The binder covered a surface of short helical stretches and neighbouring loops on a pentapeptide repeat-containing protein from Sphingobacteriaceae. Nonpolar side chains lay there beside acidic and amide groups.

Target sequence: MFHTCELKEVDFEQCNLTQSIFDNCNLLNSKFFHSVLEKVDFRTAYNYSIDPDNNKLKKAKFSLIGLPGLLEKYNIDIS

Starting antibody Fv: VH: QVQLVESGGGVAQPGRSLRLSCAASGFTFSYGATHWVRQAPGKGLEWVAGIRVRNGKKYYTDSVKGRFTISRDNSRSTLYLDINSLRAEDTAVYYCARLQLGPGGRLEALWGLGTLVTVSS VL: DIQVTQSPSSLSAFVGDRVTITCRASQGVLNLFNWYQQKPGRAPKLLISSANKRQRGVPSRFTASGSGTHFTLTISSLQPEDFATYYCQQFSFYTFGAFGGGTKVDIK

This is the structural model for those sequences.
Amino acid sequence: MFHTCELKEVDFEQCNLTQSIFDNCNLLNSKFFHSVLEKVDFRTAYNYSIDPDNNKLKKAKFSLIGLPGLLEKYNIDIS
Amino acid sequence: QVQLVESGGGVAQPGRSLRLSCAASGFTFSYGATHWVRQAPGKGLEWVAGIRVRNGKKYYTDSVKGRFTISRDNSRSTLYLDINSLRAEDTAVYYCARLQLGPGGRLEALWGLGTLVTVSS
Amino acid sequence: DIQVTQSPSSLSAFVGDRVTITCRASQGVLNLFNWYQQKPGRAPKLLISSANKRQRGVPSRFTASGSGTHFTLTISSLQPEDFATYYCQQFSFYTFGAFGGGTKVDIK
Repeated sequence: MFHTCELKEVDFEQCNLTQSIFDNCNLLNSKFFHSVLEKVDFRTAYNYSIDPDNNKLKKAKFSLIGLPGLLEKYNIDIS
Repeated sequence: QVQLVESGGGVAQPGRSLRLSCAASGFTFSYGATHWVRQAPGKGLEWVAGIRVRNGKKYYTDSVKGRFTISRDNSRSTLYLDINSLRAEDTAVYYCARLQLGPGGRLEALWGLGTLVTVSS
Repeated sequence: DIQVTQSPSSLSAFVGDRVTITCRASQGVLNLFNWYQQKPGRAPKLLISSANKRQRGVPSRFTASGSGTHFTLTISSLQPEDFATYYCQQFSFYTFGAFGGGTKVDIK
């Protein structure tokens, strides 16, 4: 459980964060690699970039405006 | 603390060119998109161009395609707008702007103060 | 391309009046819709994001609603500092989208 944390440039490699909450957390330049993020709540977190292909995201929660944080690697157009 | 500062505006004759710059500080320039929005005197806001910082994908409103080029220099955290073949209708204040996700998962808007481009004979 | 129309283009009102500004999008845009206030010589200021989310420091007399294609901004009791031009914006994640034409709110 993280509340109003500055979690900049943190390496979350191979972490099990199941059901964690990143409440109002700044995740600028933090990396999630091969981590279990199942049921994690990112809805009030910001500045994250998370690769869905390299993390377990089953039932993780995101806001609509935060979804581009999952899409950076794909170079897709959203308009 | 995030700031956008525009420069490069001025008076130019029709058919000439100008380069506008937007310096960014306080945020990573490596993802998201940053934009140019213009406002002619007494008129509304018009989105002109945008660039995705990470992959360099560029977007333009139809009225400027072929004449304007947006670009960036990530090492200097600077966005450029090259305005070629200037026309009287390009007279406007040009703002650098961006929407980003901020505290509480809410949108924030960043706007510079604008730089004036005047095209006159 | 999504077109946004905003009405009225101008209005005159007394301090204390209730005013409503309307924007319509040419197709559904969910809640991807913002409202800005702009005073002369200044950059626009974001008032409301995501259709109804008031920004920090924005007085509670500013409210907004809508989804899909129809959006409104309401000022429940105009104050002297509220006389400005208001713009709505449909946005998308990597473009700035389209702005409404603006509504100038003047002192009567």

All structures and verdicts here came from computation, with no affinity ever measured. Numbering runs sequentially along each chain rather than by an antibody scheme. Binder residues are marked heavy or light, and all others belong to the target.

The first variant changed light asparagine 31 to tyrosine and light phenylalanine 93 to glutamate. The asparagine, in CDR-L1, grazed Leu64, while the CDR-L3 phenylalanine rested against Ile65, Pro68 and Ile78. The variant was predicted to bind far more weakly than the start, and could not be placed reliably. A charge probably suited that nonpolar patch poorly, though the tyrosine may have contributed.

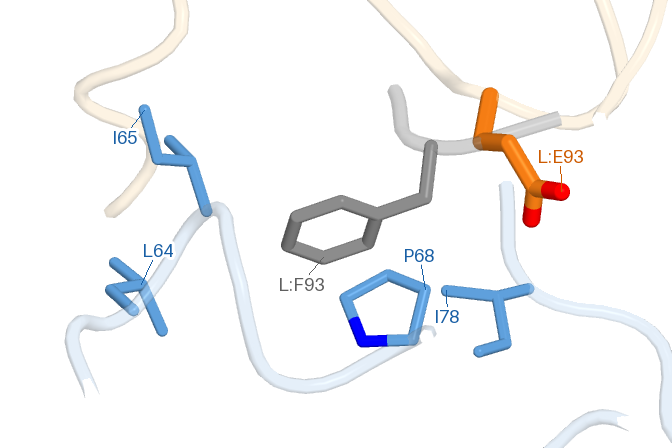
Light phenylalanine 93 to glutamate near Ile65, Pro68 and Ile78, with the old side chain gray, the new one orange and target residues blue. Here and below, any dashes link polar atoms that lie close in one sampled model; the text follows the consensus of the predictions, so the two can differ.

Next came heavy alanine 33 to proline and heavy leucine 101 to glutamate. The CDR-H1 alanine had no lasting contact, and the CDR-H3 leucine lay against Tyr46 and Ile65. The pair was predicted to impair binding, and the binder's position became uncertain. Burying a carboxylate or constraining the backbone with proline could each have been costly.

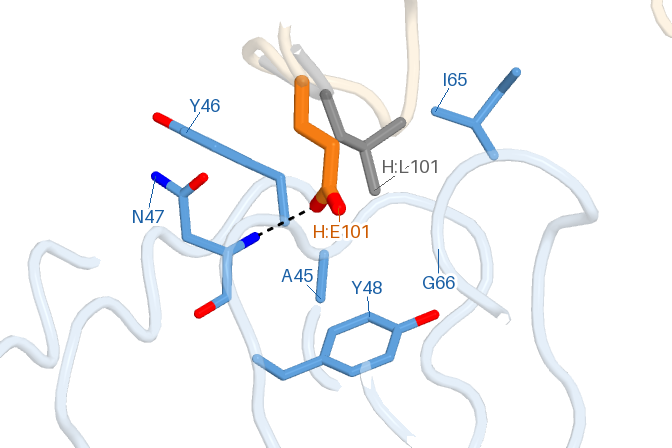
Heavy leucine 101 to glutamate near Tyr46 and Ile65.

Heavy tyrosine 31 to valine was combined with heavy glycine 104 to histidine. The tyrosine only brushed Glu72, and the glycine's backbone hydrogen-bonded to Asn24. This variant was predicted to bind more tightly and became the best design so far. The valine settled against Glu72, the histidine kept the backbone bond while leaning on Asn24, and heavy Arg52 gained a bond to the Tyr74 backbone. A closer fit at either site may have helped.

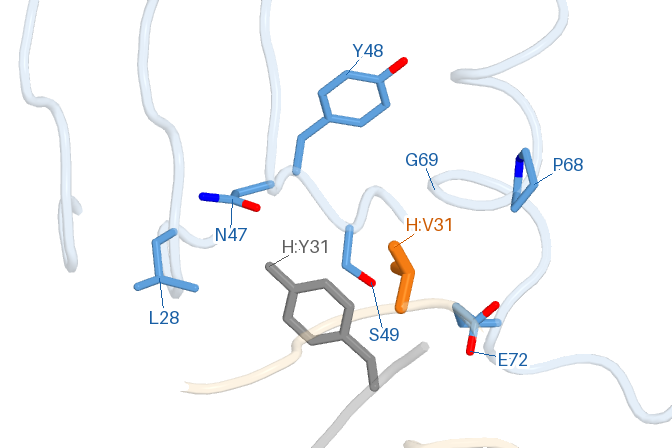
Heavy tyrosine 31 to valine near Pro68 and Glu72.

On that background, CDR-H2 received heavy arginine 54 to aspartate and heavy lysine 57 to histidine. The arginine hydrogen-bonded to Ser49 and touched Glu72, while the lysine formed a salt bridge with Asp77. The replacements were predicted to destabilize the complex severely, leaving no dependable pose. Removing two positive charges and adding a negative one likely clashed with this acidic region.

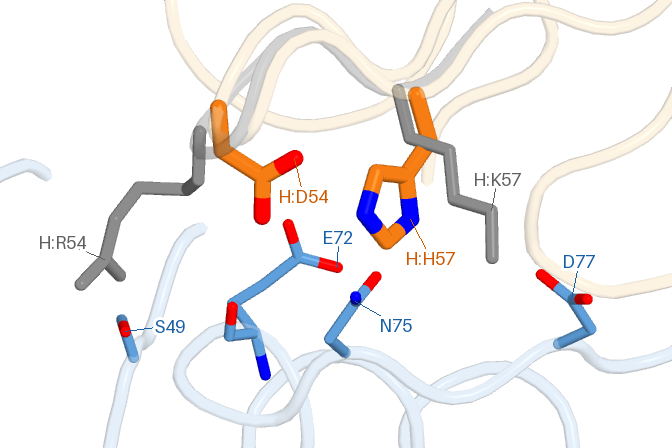
Heavy arginine 54 to aspartate and lysine 57 to histidine near Glu72 and Asp77.

Heavy lysine 57 to serine then altered the partner of Asp77, and heavy histidine 104 to phenylalanine that of Asn24. Together they were predicted to weaken binding. The phenylalanine preserved the histidine's contacts, but the serine held nothing steadily, and heavy Arg52 lost its bond to Tyr74. The missing salt bridge was a plausible cause, despite a new one between heavy Arg54 and Glu72.

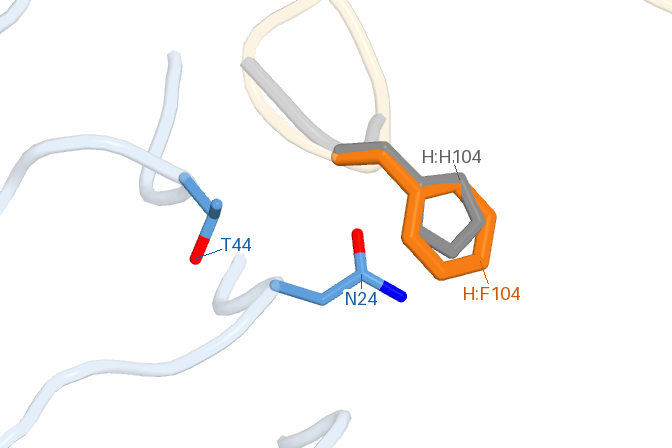
Heavy histidine 104 to phenylalanine near Asn24 and Thr44.

Another variant joined heavy proline 103 to isoleucine with light phenylalanine 93 to tyrosine. The proline sat against Tyr46, and the phenylalanine against Ile65, Pro68 and Ile78. Binding was predicted to diminish sharply, and no trustworthy arrangement emerged. The proline may have shaped CDR-H3, or the nonpolar patch may have had no place for a hydroxyl.

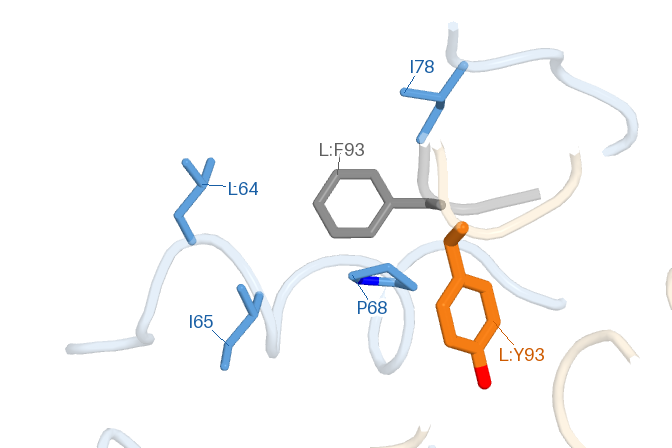
Light phenylalanine 93 to tyrosine near Ile65, Pro68 and Ile78.

Heavy lysine 57 to asparagine came with light tyrosine 94 to tryptophan. The lysine paired with Asp77, and the tyrosine hydrogen-bonded to Glu72 and touched Ile78. The variant was predicted to bind more weakly. The asparagine bonded to Asn75 and the tryptophan covered Asp77 and Ile78, while heavy Arg52 traded its bond to the Ile76 backbone for a salt bridge with Glu72. These contacts apparently did not repay the polar ones lost.

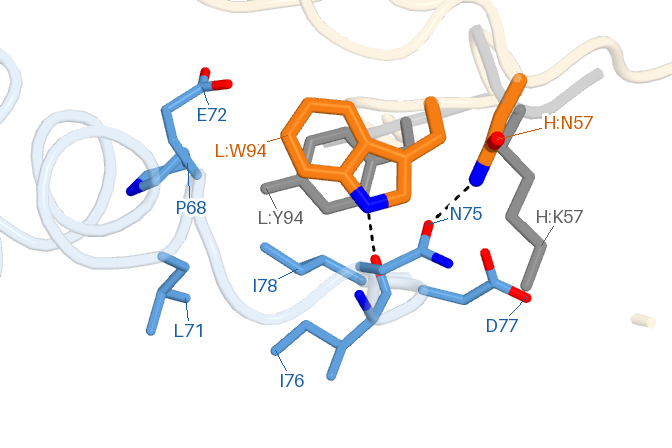
Light tyrosine 94 to tryptophan and heavy lysine 57 to asparagine near Glu72, Asn75, Asp77 and Ile78.

Heavy valine 31 to arginine and heavy proline 103 to histidine replaced residues resting on Glu72 and Tyr46, respectively. They were predicted to impair binding greatly, with the pose unresolved. Although arginine might have complemented Glu72, its bulk or the loss of the rigid proline could have outweighed that.

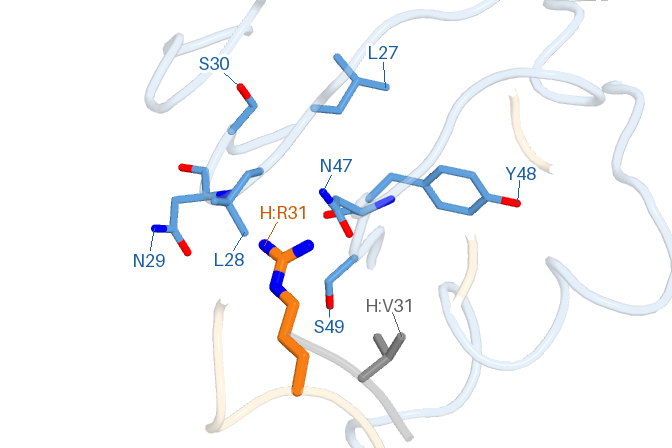
Heavy valine 31 to arginine near Leu28, Asn47 and Tyr48.

Heavy phenylalanine 29 to tyrosine was tried with heavy arginine 54 to asparagine. The phenylalanine lacked a stable contact, whereas the arginine reached Ser49 and Glu72. Predicted to stabilize the complex, this pair became the best design so far. The tyrosine nestled against Leu28, Asn47 and Tyr48 and hydrogen-bonded to the Tyr48 backbone. The asparagine bonded to Asn75 and the Glu72 backbone, and heavy Arg52 exchanged its Tyr74 bond for a salt bridge with Asp77. Well-placed neutral polar groups seemed useful, though neither replacement was tested alone.

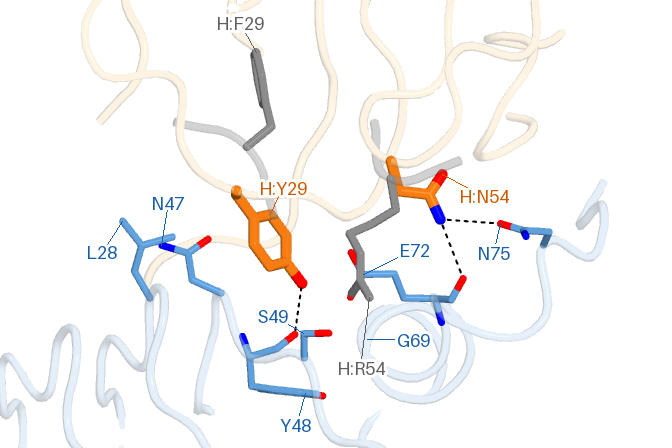
Heavy arginine 54 to asparagine and phenylalanine 29 to tyrosine near Asn47, Tyr48, Glu72 and Asn75.

From there, heavy tyrosine 29 to leucine and heavy histidine 104 to glycine changed the residues facing Leu28, Asn47 and Tyr48 at one site and Asn24 at the other. The combination was predicted to diminish binding. The leucine merely skimmed Leu28, the glycine retained only the backbone bond, and heavy Asn54 let go of Asn75. Losing the tyrosine's ring and hydrogen bond probably mattered.

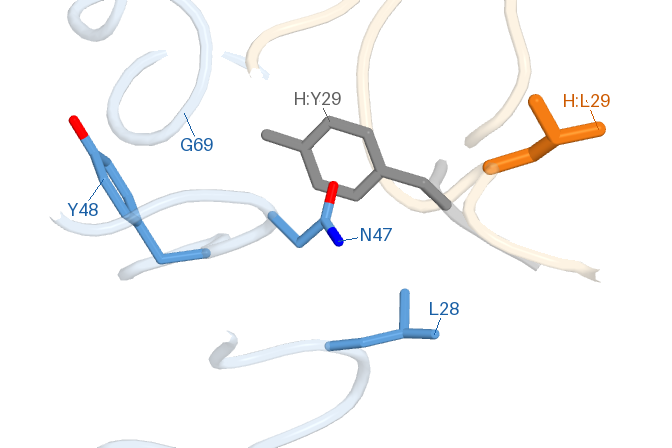
Heavy tyrosine 29 to leucine near Leu28, Asn47 and Tyr48.

Heavy histidine 104 to asparagine, at the Asn24 contact, accompanied light serine 50 to valine, where the CDR-L2 serine scarcely met Ile65. Predicted binding stayed about the same, and neither was kept. The asparagine added a hydrogen bond to Asn24 and the valine pressed on Ile65. Contacts lost from light Leu30 to Leu64 and from light Tyr94 to Asp77 may have offset these gains.

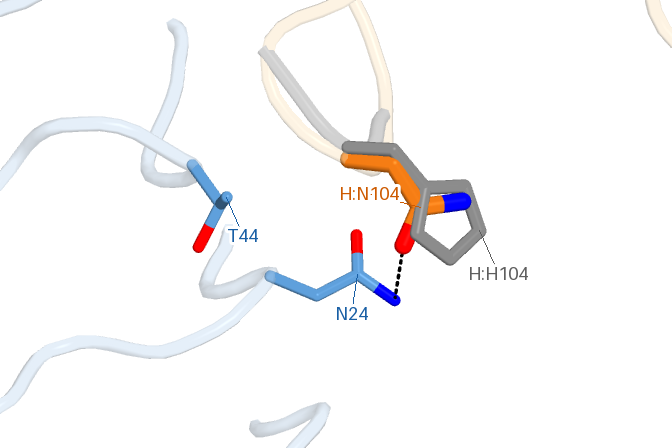
Heavy histidine 104 to asparagine near Asn24 and Thr44.

Heavy arginine 52 to lysine was paired with heavy leucine 107 to isoleucine. The arginine engaged Asn75, the Ile76 backbone and Asp77, and the leucine touched Ile65. The complex was predicted to be strongly destabilized, with no credible placement of the binder. Lysine keeps the charge but lacks arginine's broad array of hydrogen-bond donors, and isoleucine branches nearer the backbone, so either could have spoiled the fit.

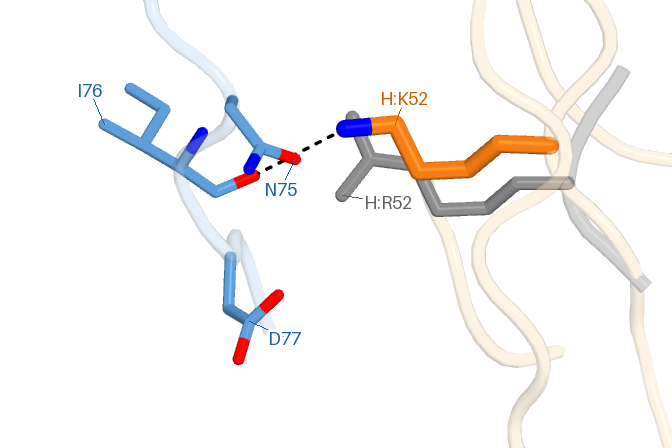
Heavy arginine 52 to lysine near Asn75, Ile76 and Asp77.

Heavy tyrosine 29 to aspartate and heavy histidine 104 to alanine revisited the contacts around Tyr48 and Asn24. These were predicted to weaken binding. The aspartate hardly reached Asn47, the alanine held only the backbone bond, and heavy Asn54 again lost Asn75. As with leucine, a shorter side chain seemed unable to do the tyrosine's job.

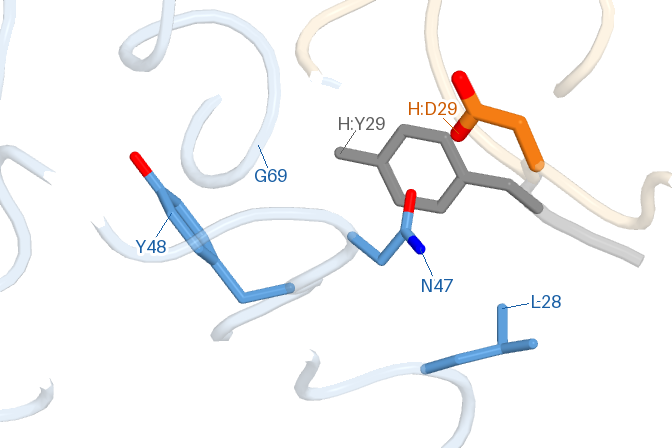
Heavy tyrosine 29 to aspartate near Asn47 and Tyr48.

Heavy proline 103 to phenylalanine and heavy histidine 104 to aspartate altered neighbours touching Tyr46 and Asn24. The variant was predicted to bind much more weakly and had no convincing pose. Every variant lacking this proline had fared similarly, suggesting a structural role, although each carried a second replacement.

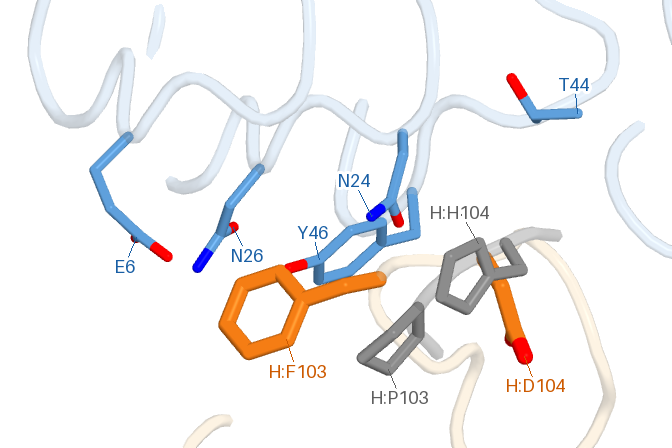
Heavy proline 103 to phenylalanine and histidine 104 to aspartate near Asn24 and Tyr46.

Heavy valine 53 to serine, at a position without steady contact, was combined with heavy histidine 104 to glycine, beside Asn24. The pair was predicted to leave binding essentially unchanged and was not carried forward. The serine found no partner, and the glycine kept the backbone bond. Unless the serine compensated, the histidine ring contributed little, which pointed to heavy Tyr29 as the larger loss when both were replaced.

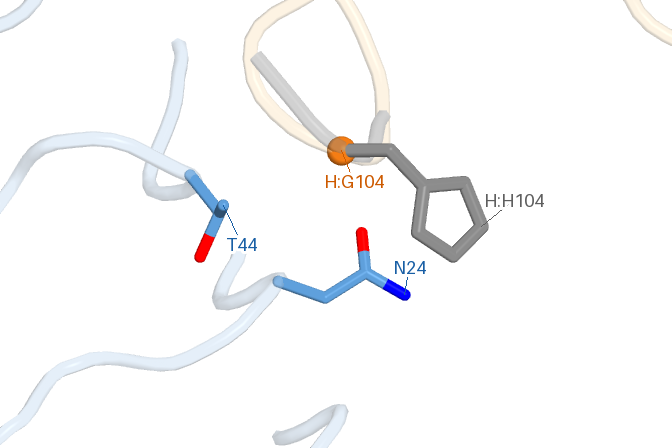
Heavy histidine 104 to glycine near Asn24 and Thr44.

Heavy threonine 28 to leucine came with heavy valine 53 to asparagine. The threonine touched the target's Leu28, while the valine had no regular partner. The replacements were predicted to boost binding and were kept. Neither new residue steadily touched the target, and a few contacts disappeared, including the bond from heavy Asn54 to Asn75. The contacts did not explain this gain.

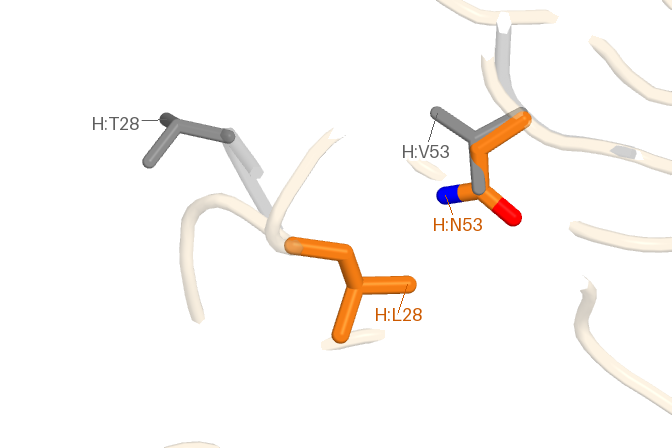
Heavy threonine 28 to leucine and valine 53 to asparagine, with no target residue close enough to draw.

That variant was the best overall, carrying heavy Leu28, Tyr29, Val31, Asn53, Asn54 and His104 with an unchanged light chain. It was predicted to bind far more tightly than the start, with moderate confidence in the modelled interface.

Final Fv: VH: QVQLVESGGGVAQPGRSLRLSCAASGFLYSVGATHWVRQAPGKGLEWVAGIRNNNGKKYYTDSVKGRFTISRDNSRSTLYLDINSLRAEDTAVYYCARLQLGPHGRLEALWGLGTLVTVSS VL: DIQVTQSPSSLSAFVGDRVTITCRASQGVLNLFNWYQQKPGRAPKLLISSANKRQRGVPSRFTASGSGTHFTLTISSLQPEDFATYYCQQFSFYTFGAFGGGTKVDIK

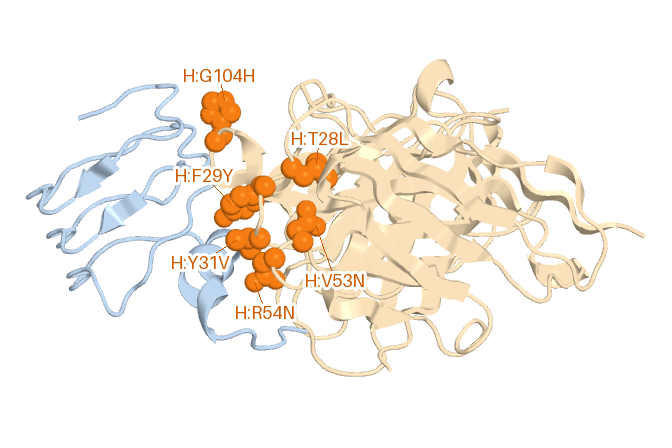
The final complex, with the target pale blue, the binder pale orange and side chains differing from the start as orange spheres.

For this target, the predictions favored nonpolar side chains over Tyr46, Ile65, Pro68 and Ile78, supplied by heavy Leu101, Pro103 and Leu107 and light Phe93. They favored positive charge facing Asp77, from heavy Arg52 and Lys57, with light Tyr94 against Asp77 and Ile78. Around Tyr48 they favored a hydrogen-bonding aromatic such as heavy Tyr29, and beside Glu72 the compact heavy Val31 and neutral Asn54. At heavy position 104, the backbone bond to Asn24 persisted with several side chains, whose identity seemed less important.

The predictions argued against acidic residues on the nonpolar patch or near Glu72, against giving up heavy Tyr29, Lys57 or Pro103, and against assuming that similar residues could stand in for heavy Arg52 or light Phe93. Because replacements always came in pairs, these preferences for individual positions remained inferences.